User: My target is a TetR/AcrR family transcriptional regulator C-terminal domain-containing protein from Streptomyces, and my starting design is a 74-residue minibinder.

Target: MTRRPHGSLSSEEIIKGAFELAELESVDEMSMPGLGRHLGVGVTSISWYFRSKEELFEALTEEAARRLYELLPEFEEYPWDEHLREYFRTFRRIFLENPVLCDLIILRSPMQSEQAMVRYIARLDREIGVLRKAGFSAEQAARAYMTLSVYTRGCVLQERLHAMAGKPQDRDTSNSFEISTARGDLPAMTEVARYLSDSFATDADFEAGLSIIIDGLRGRLTEHKDARRGAGRSAAQADR

Starting design: SRRRRRRVLRFLRRARQDKQESIAYLSAAVEARRSSGDDGDDNQAYIAANNFFIFLYSHDLLFIDVEIKKLESE

Here is the predicted structure of the unmutated complex.
Amino acid sequence: MTRRPHGSLSSEEIIKGAFELAELESVDEMSMPGLGRHLGVGVTSISWYFRSKEELFEALTEEAARRLYELLPEFEEYPWDEHLREYFRTFRRIFLENPVLCDLIILRSPMQSEQAMVRYIARLDREIGVLRKAGFSAEQAARAYMTLSVYTRGCVLQERLHAMAGKPQDRDTSNSFEISTARGDLPAMTEVARYLSDSFATDADFEAGLSIIIDGLRGRLTEHKDARRGAGRSAAQADR
Amino acid sequence: SRRRRRRVLRFLRRARQDKQESIAYLSAAVEARRSSGDDGDDNQAYIAANNFFIFLYSHDLLFIDVEIKKLESE
């Protein structure tokens, strides 16, 4: 029943309270009356700032994007591989630790405003630039960023969807399909079974895949640089 | 629980619709920018970014559709 004095509520306070309430329920299940109760105000006070739940949702999505970009690291003075590793590791960590941000940005990613798109393009340009300065060709840099983005986003999405379903973390079902090794009948599966059983921990799977991609990129960069140097030498040694 | 399942299913159906609508909007924005005759670097970067989001959202829909079907089948 306690209401705030007329004119004491701000849109920032409403957005902050909405994030808190979304963490307790979900973004989609949150109601305007419930938000009023959470904030200690009447629904009419909220309606002065946000005329509908959809209008509030748009504001929450903009705030979520702002929070994401504030949390992402700036490692401009580090080698490209350390930069990319920490960037995508942090990207995943943010969404795993902040389900409401994941729901708003990854799952409910509605249309981006032109201003938001310009900010995204500027960030993308910076990340591609890290690869270009390292010596990757334009094609290599674009493909590397695309690969890392798709991989990381897919891991985040799968982990979030699994968590939302309330699915048991009973990896023993896939682990306890144990086929006893009968003298090498399934030697490869036998050797890896425990890792398929125990290593379905999403952290370990993500780190392994991330390392594979980055190590592969490092190898391609080394081959690219060697090919440029070797072209001059190959002409001199062609009769071997 | 059935209540949690219903809430998750409602959320995922809304997310699917949002992404389908966003893909349609971004596709129209790309077409409008191509039809404008503006060949400037800023316009090309905008088009490229929109196409990248269309790709990402289309990829997201694969995961969301699978999860919706699982929840519908009980």
């Amino acid at each position: 029943m306690t209401r705030r004095p007329h004119g004491s509520l701000s849109s920032e306070e409403i957005i902050k309270g909405a994030f808190e309430l979304a963490e307790l329920e979900s973004v989609d299940e949150m109601s305007m009356p419930g938000l009023g109760r959470h904030l200690g105000v009447g629904v009419t006070s909220i309606s002065w700032y946000f005329r509908s739940k959809e209008e509030l949702f748009e504001a929450l999505t903009e705030e979520a994007a702002r929070r994401l970009y504030e949390l992402l690291p700036e490692f401009e003075e580090y080698p490209w591989d350390e930069h990319l590793r920490e960037y995508f590791r942090t990207f995943r960590r943010i969404f795993l630790e902040n389900p409401v941000l994941c729901d708003l940005i990854i799952l409910r990613s509605p249309m981006q405003s032109e201003q938001a798109m310009v900010r995204y393009i500027a960030r993308l340009d910076r990340e591609i630039g890290v690869l270009r300065k390292a010596g990757f060709s334009a094609e290599q840099a674009a493909r590397a960023y695309m690969t890392l983005s798709v991989y990381t986003r897919g891991c985040v999405l799968q982990e979030r969807l699994h968590a939302m379903a309330g699915k048991p973390q009973d990896r023993d079902t896939s682990n306890s399909f144990e086929i006893s090794t009968a003298r090498g009948d399934l030697p490869a599966m036998t050797e890896v079974a425990r890792y398929l059983s125990d290593s379905f921990a999403t952290d370990a799977d993500f780190e392994a895949g991330l390392s594979i991609i980055i190590d592969g990129l490092r190898g391609r960069l080394t081959e690219h640089k060697d090919a440029r140097r070797g072209a001059g030498r190959s002409a001199a040694q062609a009769d071997r | 629980s059935r209540r949690r399942r219903r809430r998750v299913l409602r959320f995922l159906r809304r997310a699917r619709q949002d992404k389908q609508e966003s893909i349609a909007y971004l596709s129209a924005a790309v077409e409008a920018r191509r039809s404008s005759g503006d060949d400037g670097d800023d316009n090309q970067a905008y088009i490229a970014a929109n196409n990248f989001f269309i790709f990402l959202y289309s990829h997201d829909l694969l995961f969301i559709d699978v999860e919706i079907k699982k929840l519908e089948s009980e």

How does the binder sit?

Expert: It lays two helices against the target. On the first, Phe11 nestles among target Asp28, Asp103, Leu107, Arg108 and Met164. The second runs along a largely hydrophobic stretch including target Met117, Tyr120, Met146, Val150 and Leu157, and its Asp60 forms a salt bridge with target Arg153. All structures and outcomes here come from computation, not from experiments. This design is our baseline until another improves on it.

User: What happens with R14K and F52L?

Expert: Binder Arg14 pairs with target Glu54, while Phe52 rests against target Tyr120, Tyr145 and Met146. The design is a comparable predicted binder, so the baseline stays. Lys14 trades the salt bridge for contact with target Arg108, and Leu52 meets target Tyr120 and Leu124. Neither original side chain seems essential.

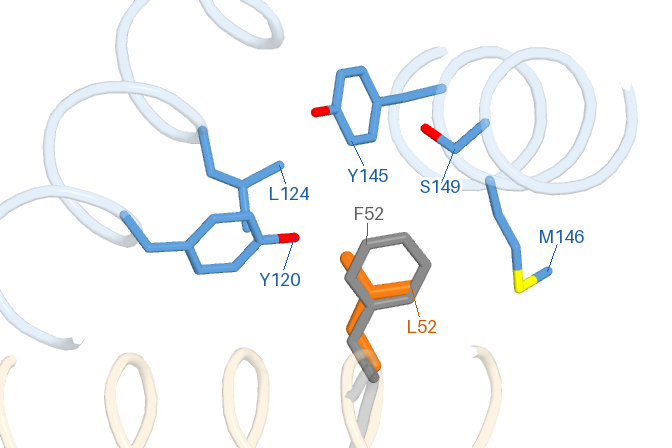
F52L, with the old side chain in gray, the new one in orange, and target Tyr120, Leu124, Tyr145 and Met146 in blue. These views use one predicted model apiece and draw its polar contacts as dashes; the text counts only contacts that most of the models share.

User: How about R4W, F55W and I64N?

Expert: Arg4 grazes target Met164 and Gly166, Phe55 touches target Val150, and Ile64 covers target Leu107. This is a far poorer predicted binder. It has no reliable modelled placement, so contacts cannot explain the loss, though bulky tryptophans or a polar asparagine facing leucine could be responsible.

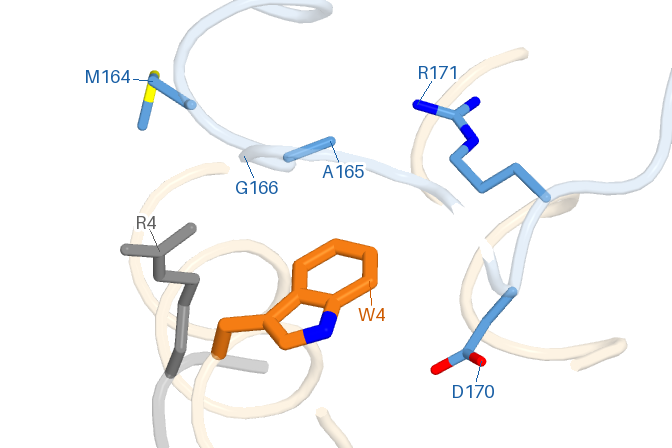
R4W near target Met164, Ala165 and Gly166.

User: And R14K with L56F and D60L?

Expert: Arg14 pairs with target Glu54, Leu56 and Asp60 both meet target Arg153, and Asp60 also touches target Leu157. The replacements give a much poorer predicted binder. Phe56 still touches target Arg153, but Leu60 keeps only target Leu157. Since R14K is tolerated alongside F52L, the missing salt bridge at 60 is a likely cause, although Phe56 may contribute.

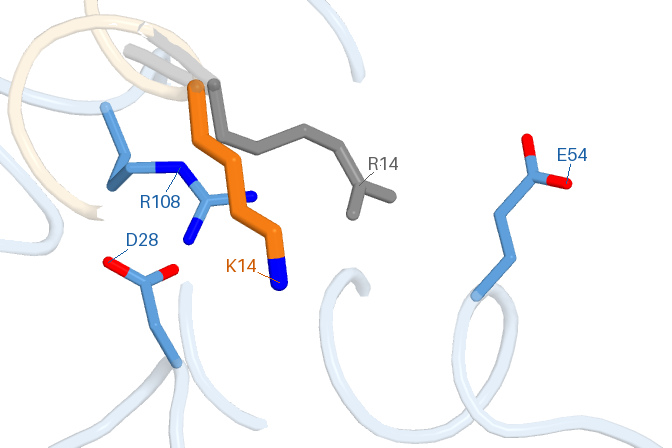
R14K beside target Asp28, Glu54 and Arg108.

User: What do L12I, Y46K and F52L do?

Expert: Leu12 touches target Leu161, Tyr46 lies across target Glu114, Met117 and Ile121, and Phe52 sits by target Tyr120 and Met146. As a predicted binder, the design is about level with the baseline. Ile12 keeps its partner, Leu52 touches target Met146, and Lys46 finds no lasting contact. New packing elsewhere, including binder Ala15 against target Leu107, may compensate.

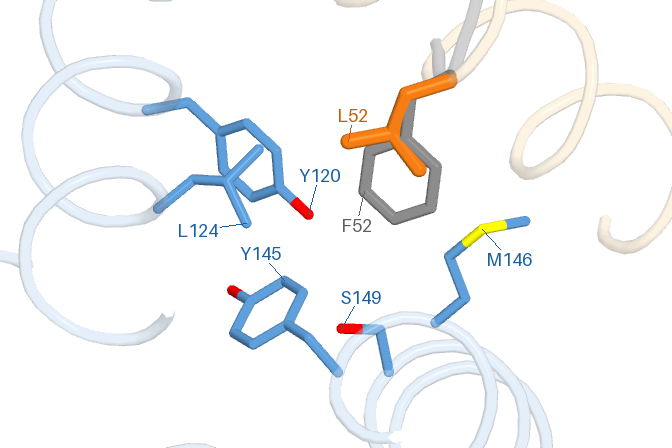
F52L among target Tyr120, Tyr145 and Met146.

User: What about V8I, L56Y and V66A?

Expert: Val8 touches target Met164, Leu56 leans on target Arg153, and Val66 has no regular partner. The result is a similar predicted binder. Ile8 keeps its contact, while Tyr56 hydrogen-bonds to target Tyr120 and Ser149. A ring apparently fits here, but new hydrogen bonds may only repay the cost of displacing water.

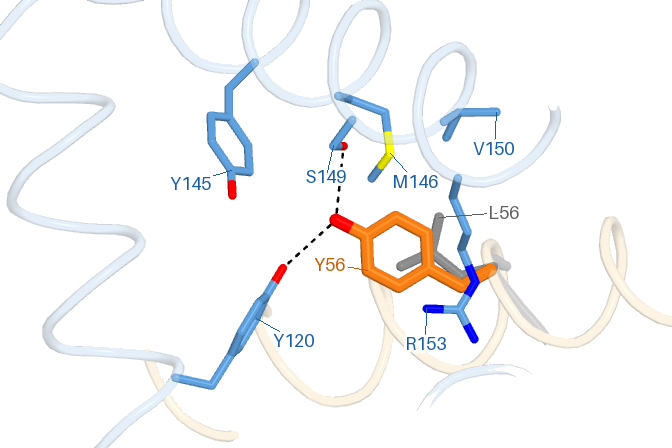
L56Y with target Tyr120, Ser149, Val150 and Arg153.

User: How do R4L, D18Y and F53E fare?

Expert: Arg4 skims the target, Asp18 forms a salt bridge with target Arg108, and Phe53 lies on target Met117 and Tyr120. Together the replacements make a poorer predicted binder. Leu4 has no stable contact, Tyr18 touches target Arg108 without pairing charges, and Glu53 hydrogen-bonds to target Tyr120 but leaves Met117. Both the lost salt bridge and a charge in a greasy patch could hurt.

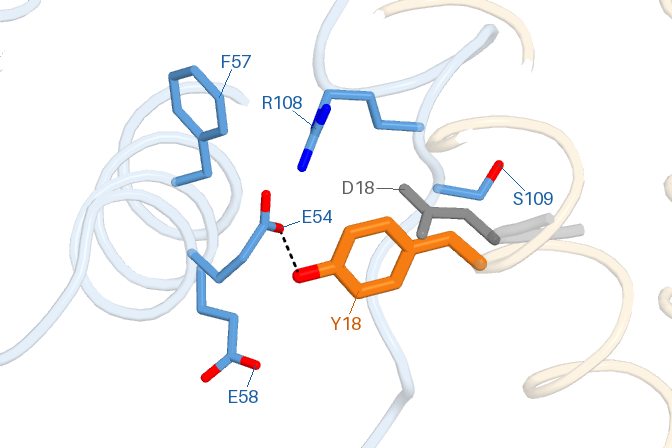
D18Y near target Glu54, Arg108 and Ser109.

User: And R10K, F52Y and D60E?

Expert: Arg10 brushes target Asp28, Phe52 occupies the patch around target Met146, and Asp60 pairs with target Arg153. Predicted binding is essentially unchanged. Lys10 stays peripheral, Tyr52 hydrogen-bonds to target Ser149, and Glu60 preserves the salt bridge, suggesting that charge matters more than length at 60.

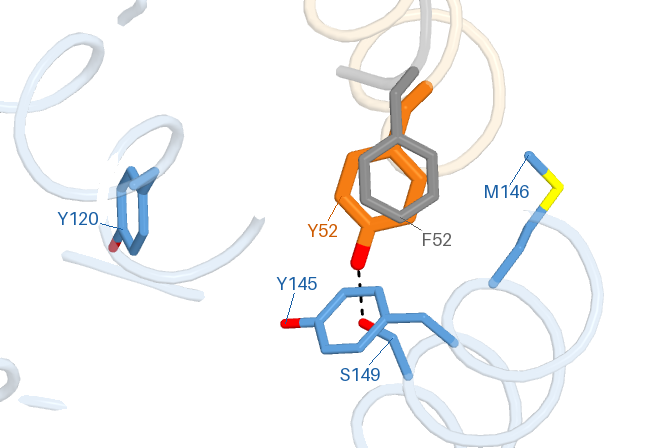
F52Y beside target Tyr120, Met146 and Ser149.

User: What comes of R14Q and F55Y?

Expert: Arg14 lies near both target Glu54 and the like-charged Arg108, and Phe55 contacts target Val150. This design is neither a better nor a poorer predicted binder. Gln14 rests on target Arg108, and Tyr55 adds target Met146. Removing the charge at 14 may give up an attraction and a repulsion together.

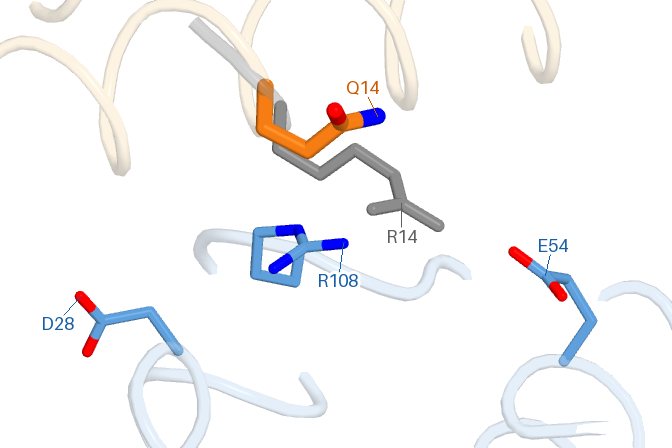
R14Q with target Asp28, Glu54 and Arg108.

User: What about R7H, A15K and S22Y?

Expert: Arg7 touches target Glu29, Ala15 just reaches target Leu107 and Arg108, and Ser22 hydrogen-bonds to the backbone of target Ser109 and Met111. A far poorer predicted binder results. His7 hydrogen-bonds to target Glu29, but Tyr22 loses the backbone bonds, Lys15 brings positive charge beside target Arg108, and binder Phe11 loses target Asp103 and Arg108. Crowding and repulsion plausibly unsettle the first helix.

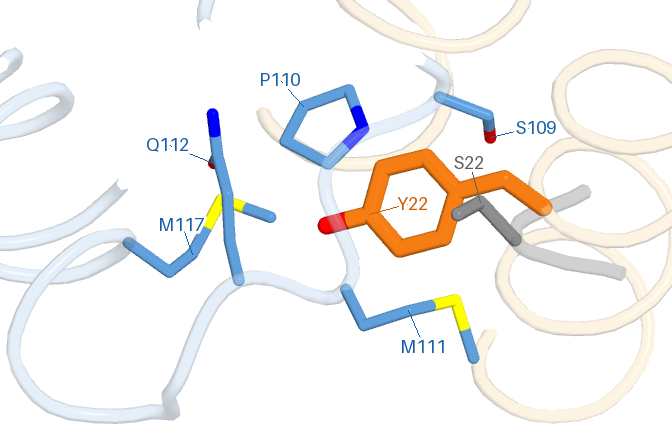
S22Y against target Ser109, Met111 and Gln112.

User: How about Y25E, N50S and F53I?

Expert: Tyr25 rests on target Met111, Asn50 grazes target Met117, and Phe53 covers target Met117 and Tyr120. The design is a better predicted binder and becomes the baseline. Each new residue keeps much the same partners, so the contacts do not explain the gain. Isoleucine may fit the hydrophobic patch more comfortably, but no replacement can be credited alone.

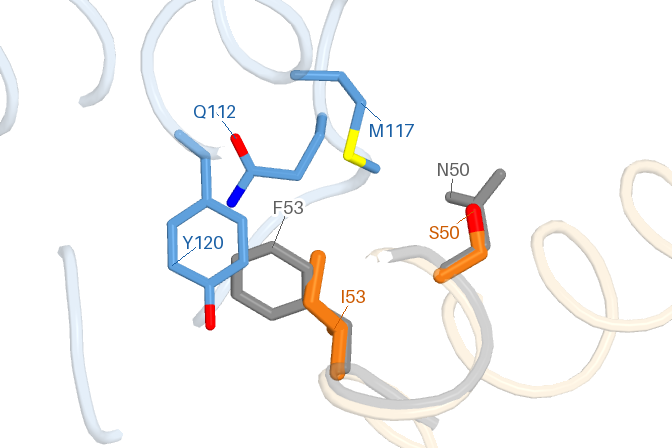
F53I and N50S near target Gln112, Met117 and Tyr120.

User: From there, what do R14N and F55Y do?

Expert: In this baseline, Arg14 meets target Glu54 and Arg108, and Phe55 spans target Met146 and Val150. The pair yields an equivalent predicted binder and is not kept. Asn14 hydrogen-bonds to target Asp28, while Tyr55 packs as phenylalanine does, so its hydroxyl seems to add little.

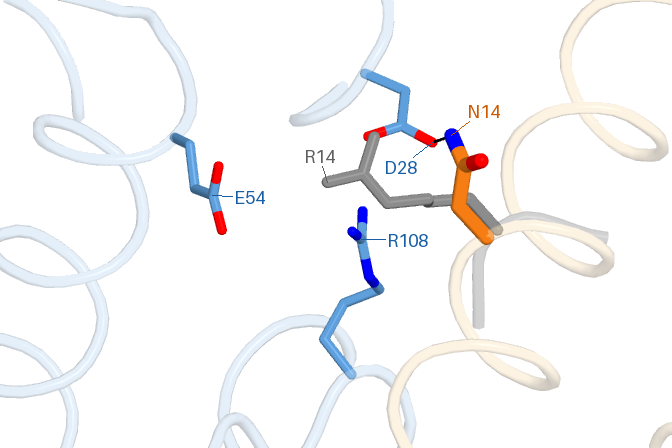
R14N near target Asp28, Glu54 and Arg108.

User: And F52A with F63I?

Expert: Phe52 now contacts target Leu124, Tyr145 and Met146, and Phe63 lies over target Gly154 and Leu157. Replacing them produces a better predicted binder, and both changes join the baseline. Ala52 keeps only target Met146, and Ile63 retains its partners. Binder Ala45 gains target Ile121 and binder Leu56 gains target Met146, although Arg14 loses its salt bridge. Smaller side chains may let the helix settle closer, but their separate effects are unknown.

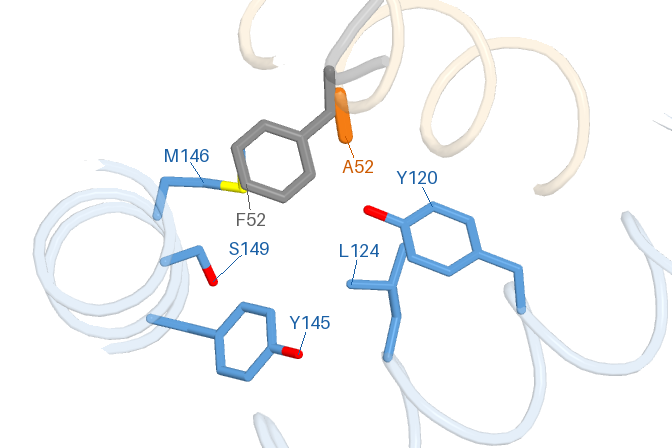
F52A among target Leu124, Tyr145 and Met146.

User: What happens with L26H, A29V and D60E?

Expert: Leu26 brushes target Met117, Ala29 has no consistent contact, and Asp60 meets target Arg153 and Leu157. This is a comparable predicted binder, so the baseline holds. His26 hydrogen-bonds to target Gln112 and touches target Met111 and Met117, while Val29 skims the surface, with no net benefit. Glu60 again keeps the salt bridge, suggesting either acid serves.

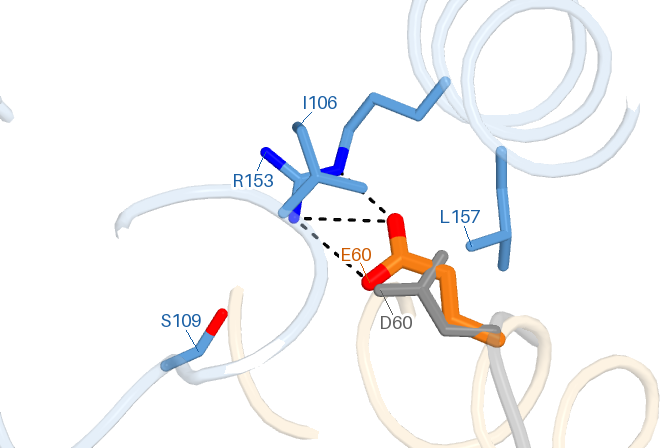
D60E beside target Arg153 and Leu157.

User: How do S50A, I53V and F55Y fare?

Expert: Ser50 grazes target Met117, Ile53 contacts target Gln112, Met117 and Tyr120, and Phe55 covers target Met146 and Val150. Predicted binding stays about the same. Ala50 and Tyr55 keep those contacts, while Val53 holds only target Tyr120. A compact, branched hydrophobic residue appears sufficient at 53.

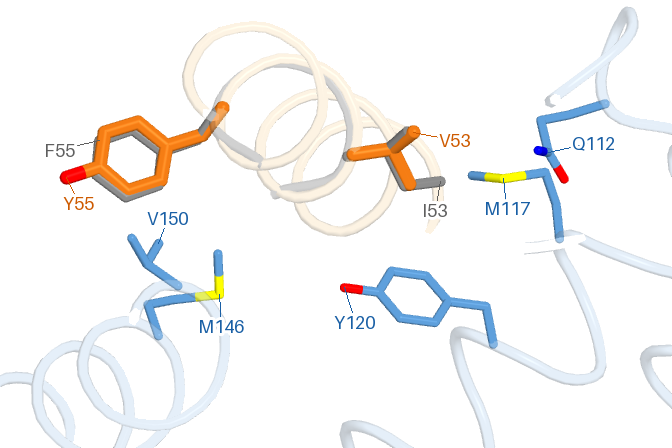
I53V and F55Y with target Met117, Tyr120, Met146 and Val150.

User: What about R7V, R14K and E25K?

Expert: Arg7 lightly touches target Glu29, Arg14 leans on target Arg108, and Glu25 rests on target Met111. The design roughly matches the baseline as a predicted binder. Val7 sits against target Glu29, Lys14 hardly reaches target Arg108, and Lys25 has no stable partner. The tolerated charge reversal suggests that an acid is not required at 25.

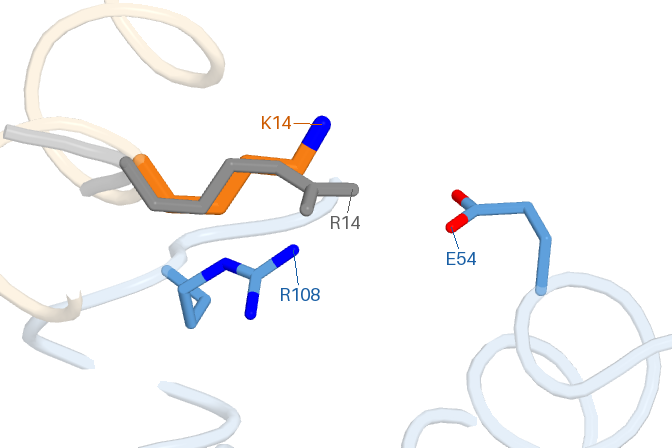
R14K near target Glu54 and Arg108.

User: And A15N, L56V and E67T?

Expert: Ala15 now fits against target Leu107 and Arg108, Leu56 spans target Met146, Ser149, Val150 and Arg153, and Glu67 touches target Leu161. This combination is a poorer predicted binder. Thr67 keeps its partner, but Asn15 retains only target Leu107, Val56 retains only target Arg153, and binder Phe11 loses target Arg108. Valine may be too short at 56, or asparagine too large at 15.

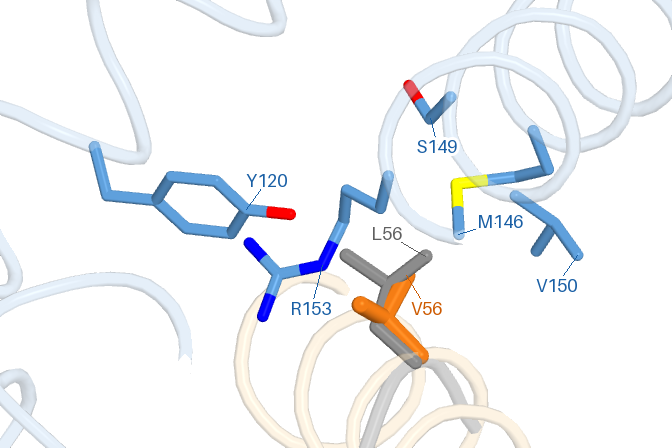
L56V among target Met146, Ser149, Val150 and Arg153.

User: What do I53W and D60Y do?

Expert: Ile53 sits on target Gln112, Met117 and Tyr120, and Asp60 pairs with target Arg153. The outcome is a much poorer predicted binder. Trp53 extends to target Arg153, and Tyr60 hydrogen-bonds to that arginine while touching target Ile106 and Leu157. The added packing probably cannot replace the salt bridge, and the large rings may displace the helix, since binder Phe55 loses target Met146.

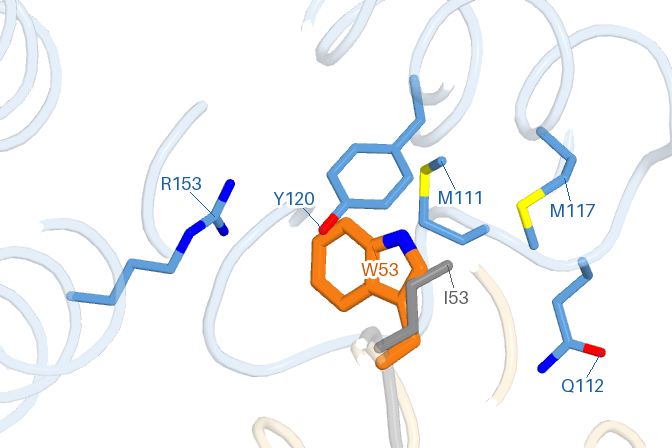
I53W beside target Met117, Tyr120 and Arg153.

User: How about K19E and L56A?

Expert: Lys19 hydrogen-bonds to the backbone of target Ile106 and lies along target Leu107, near the like-charged Arg153. Leu56 fills the space between target Met146 and Arg153. The design is a far poorer predicted binder. Glu19 loses the hydrogen bond and only skims the surface, while Ala56 keeps just target Arg153. Glutamate cannot donate a hydrogen bond as lysine does, and alanine lacks leucine's reach, so either could be responsible.

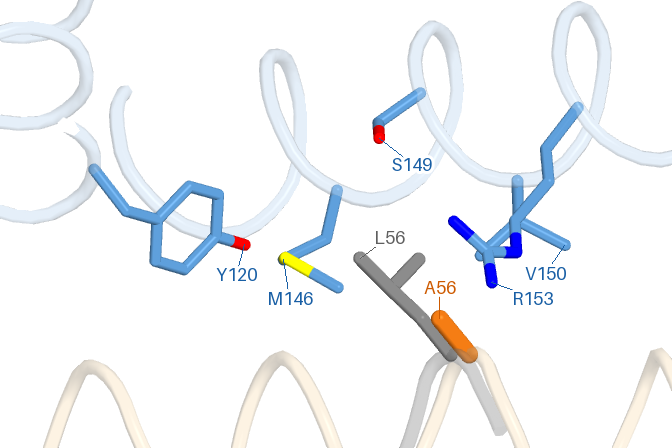
L56A with target Met146, Ser149, Val150 and Arg153.

User: Which design is best overall?

Expert: The best carries Y25E, N50S, F52A, F53I and F63I. It is a better predicted binder than the start, with a confidently modelled interface.

Final design: SRRRRRRVLRFLRRARQDKQESIAELSAAVEARRSSGDDGDDNQAYIAASNAIIFLYSHDLLIIDVEIKKLESE

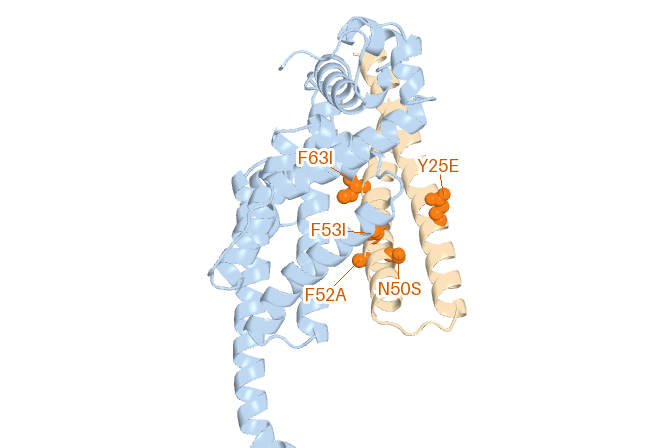
The whole final complex, with the target in pale blue, the binder in pale orange, and side chains that differ from the start as orange spheres.

User: What does this target want from a binder?

Expert: On the first helix, the predictions favor a small residue at 15 beside target Leu107 and Arg108, an acid at 18 facing that arginine, and Lys19 reaching the backbone of target Ile106. Binder Phe11 looks like an anchor, though no replacement tests it.

On the second helix, they favor aspartate or glutamate at 60 to pair with target Arg153, and enough reach at 56, from leucine or tyrosine, to meet target Ser149 and Val150. Compact hydrophobic residues suit the surrounding positions: isoleucine or valine at 53, and alanine at 52 together with isoleucine at 63. Phenylalanine or tyrosine serves at 55, while binder positions 14 and 25 accept varied side chains.

The poorer predicted binders warn against removing the acid at 60, shortening 56, reversing the charge at 19, enlarging 15 or 22, and placing glutamate at 53 or tryptophan at 53 or 55. Each warning is an inference, because these replacements come in combinations. Overall, the predictions favor a snug fit with well-placed charges over added bulk.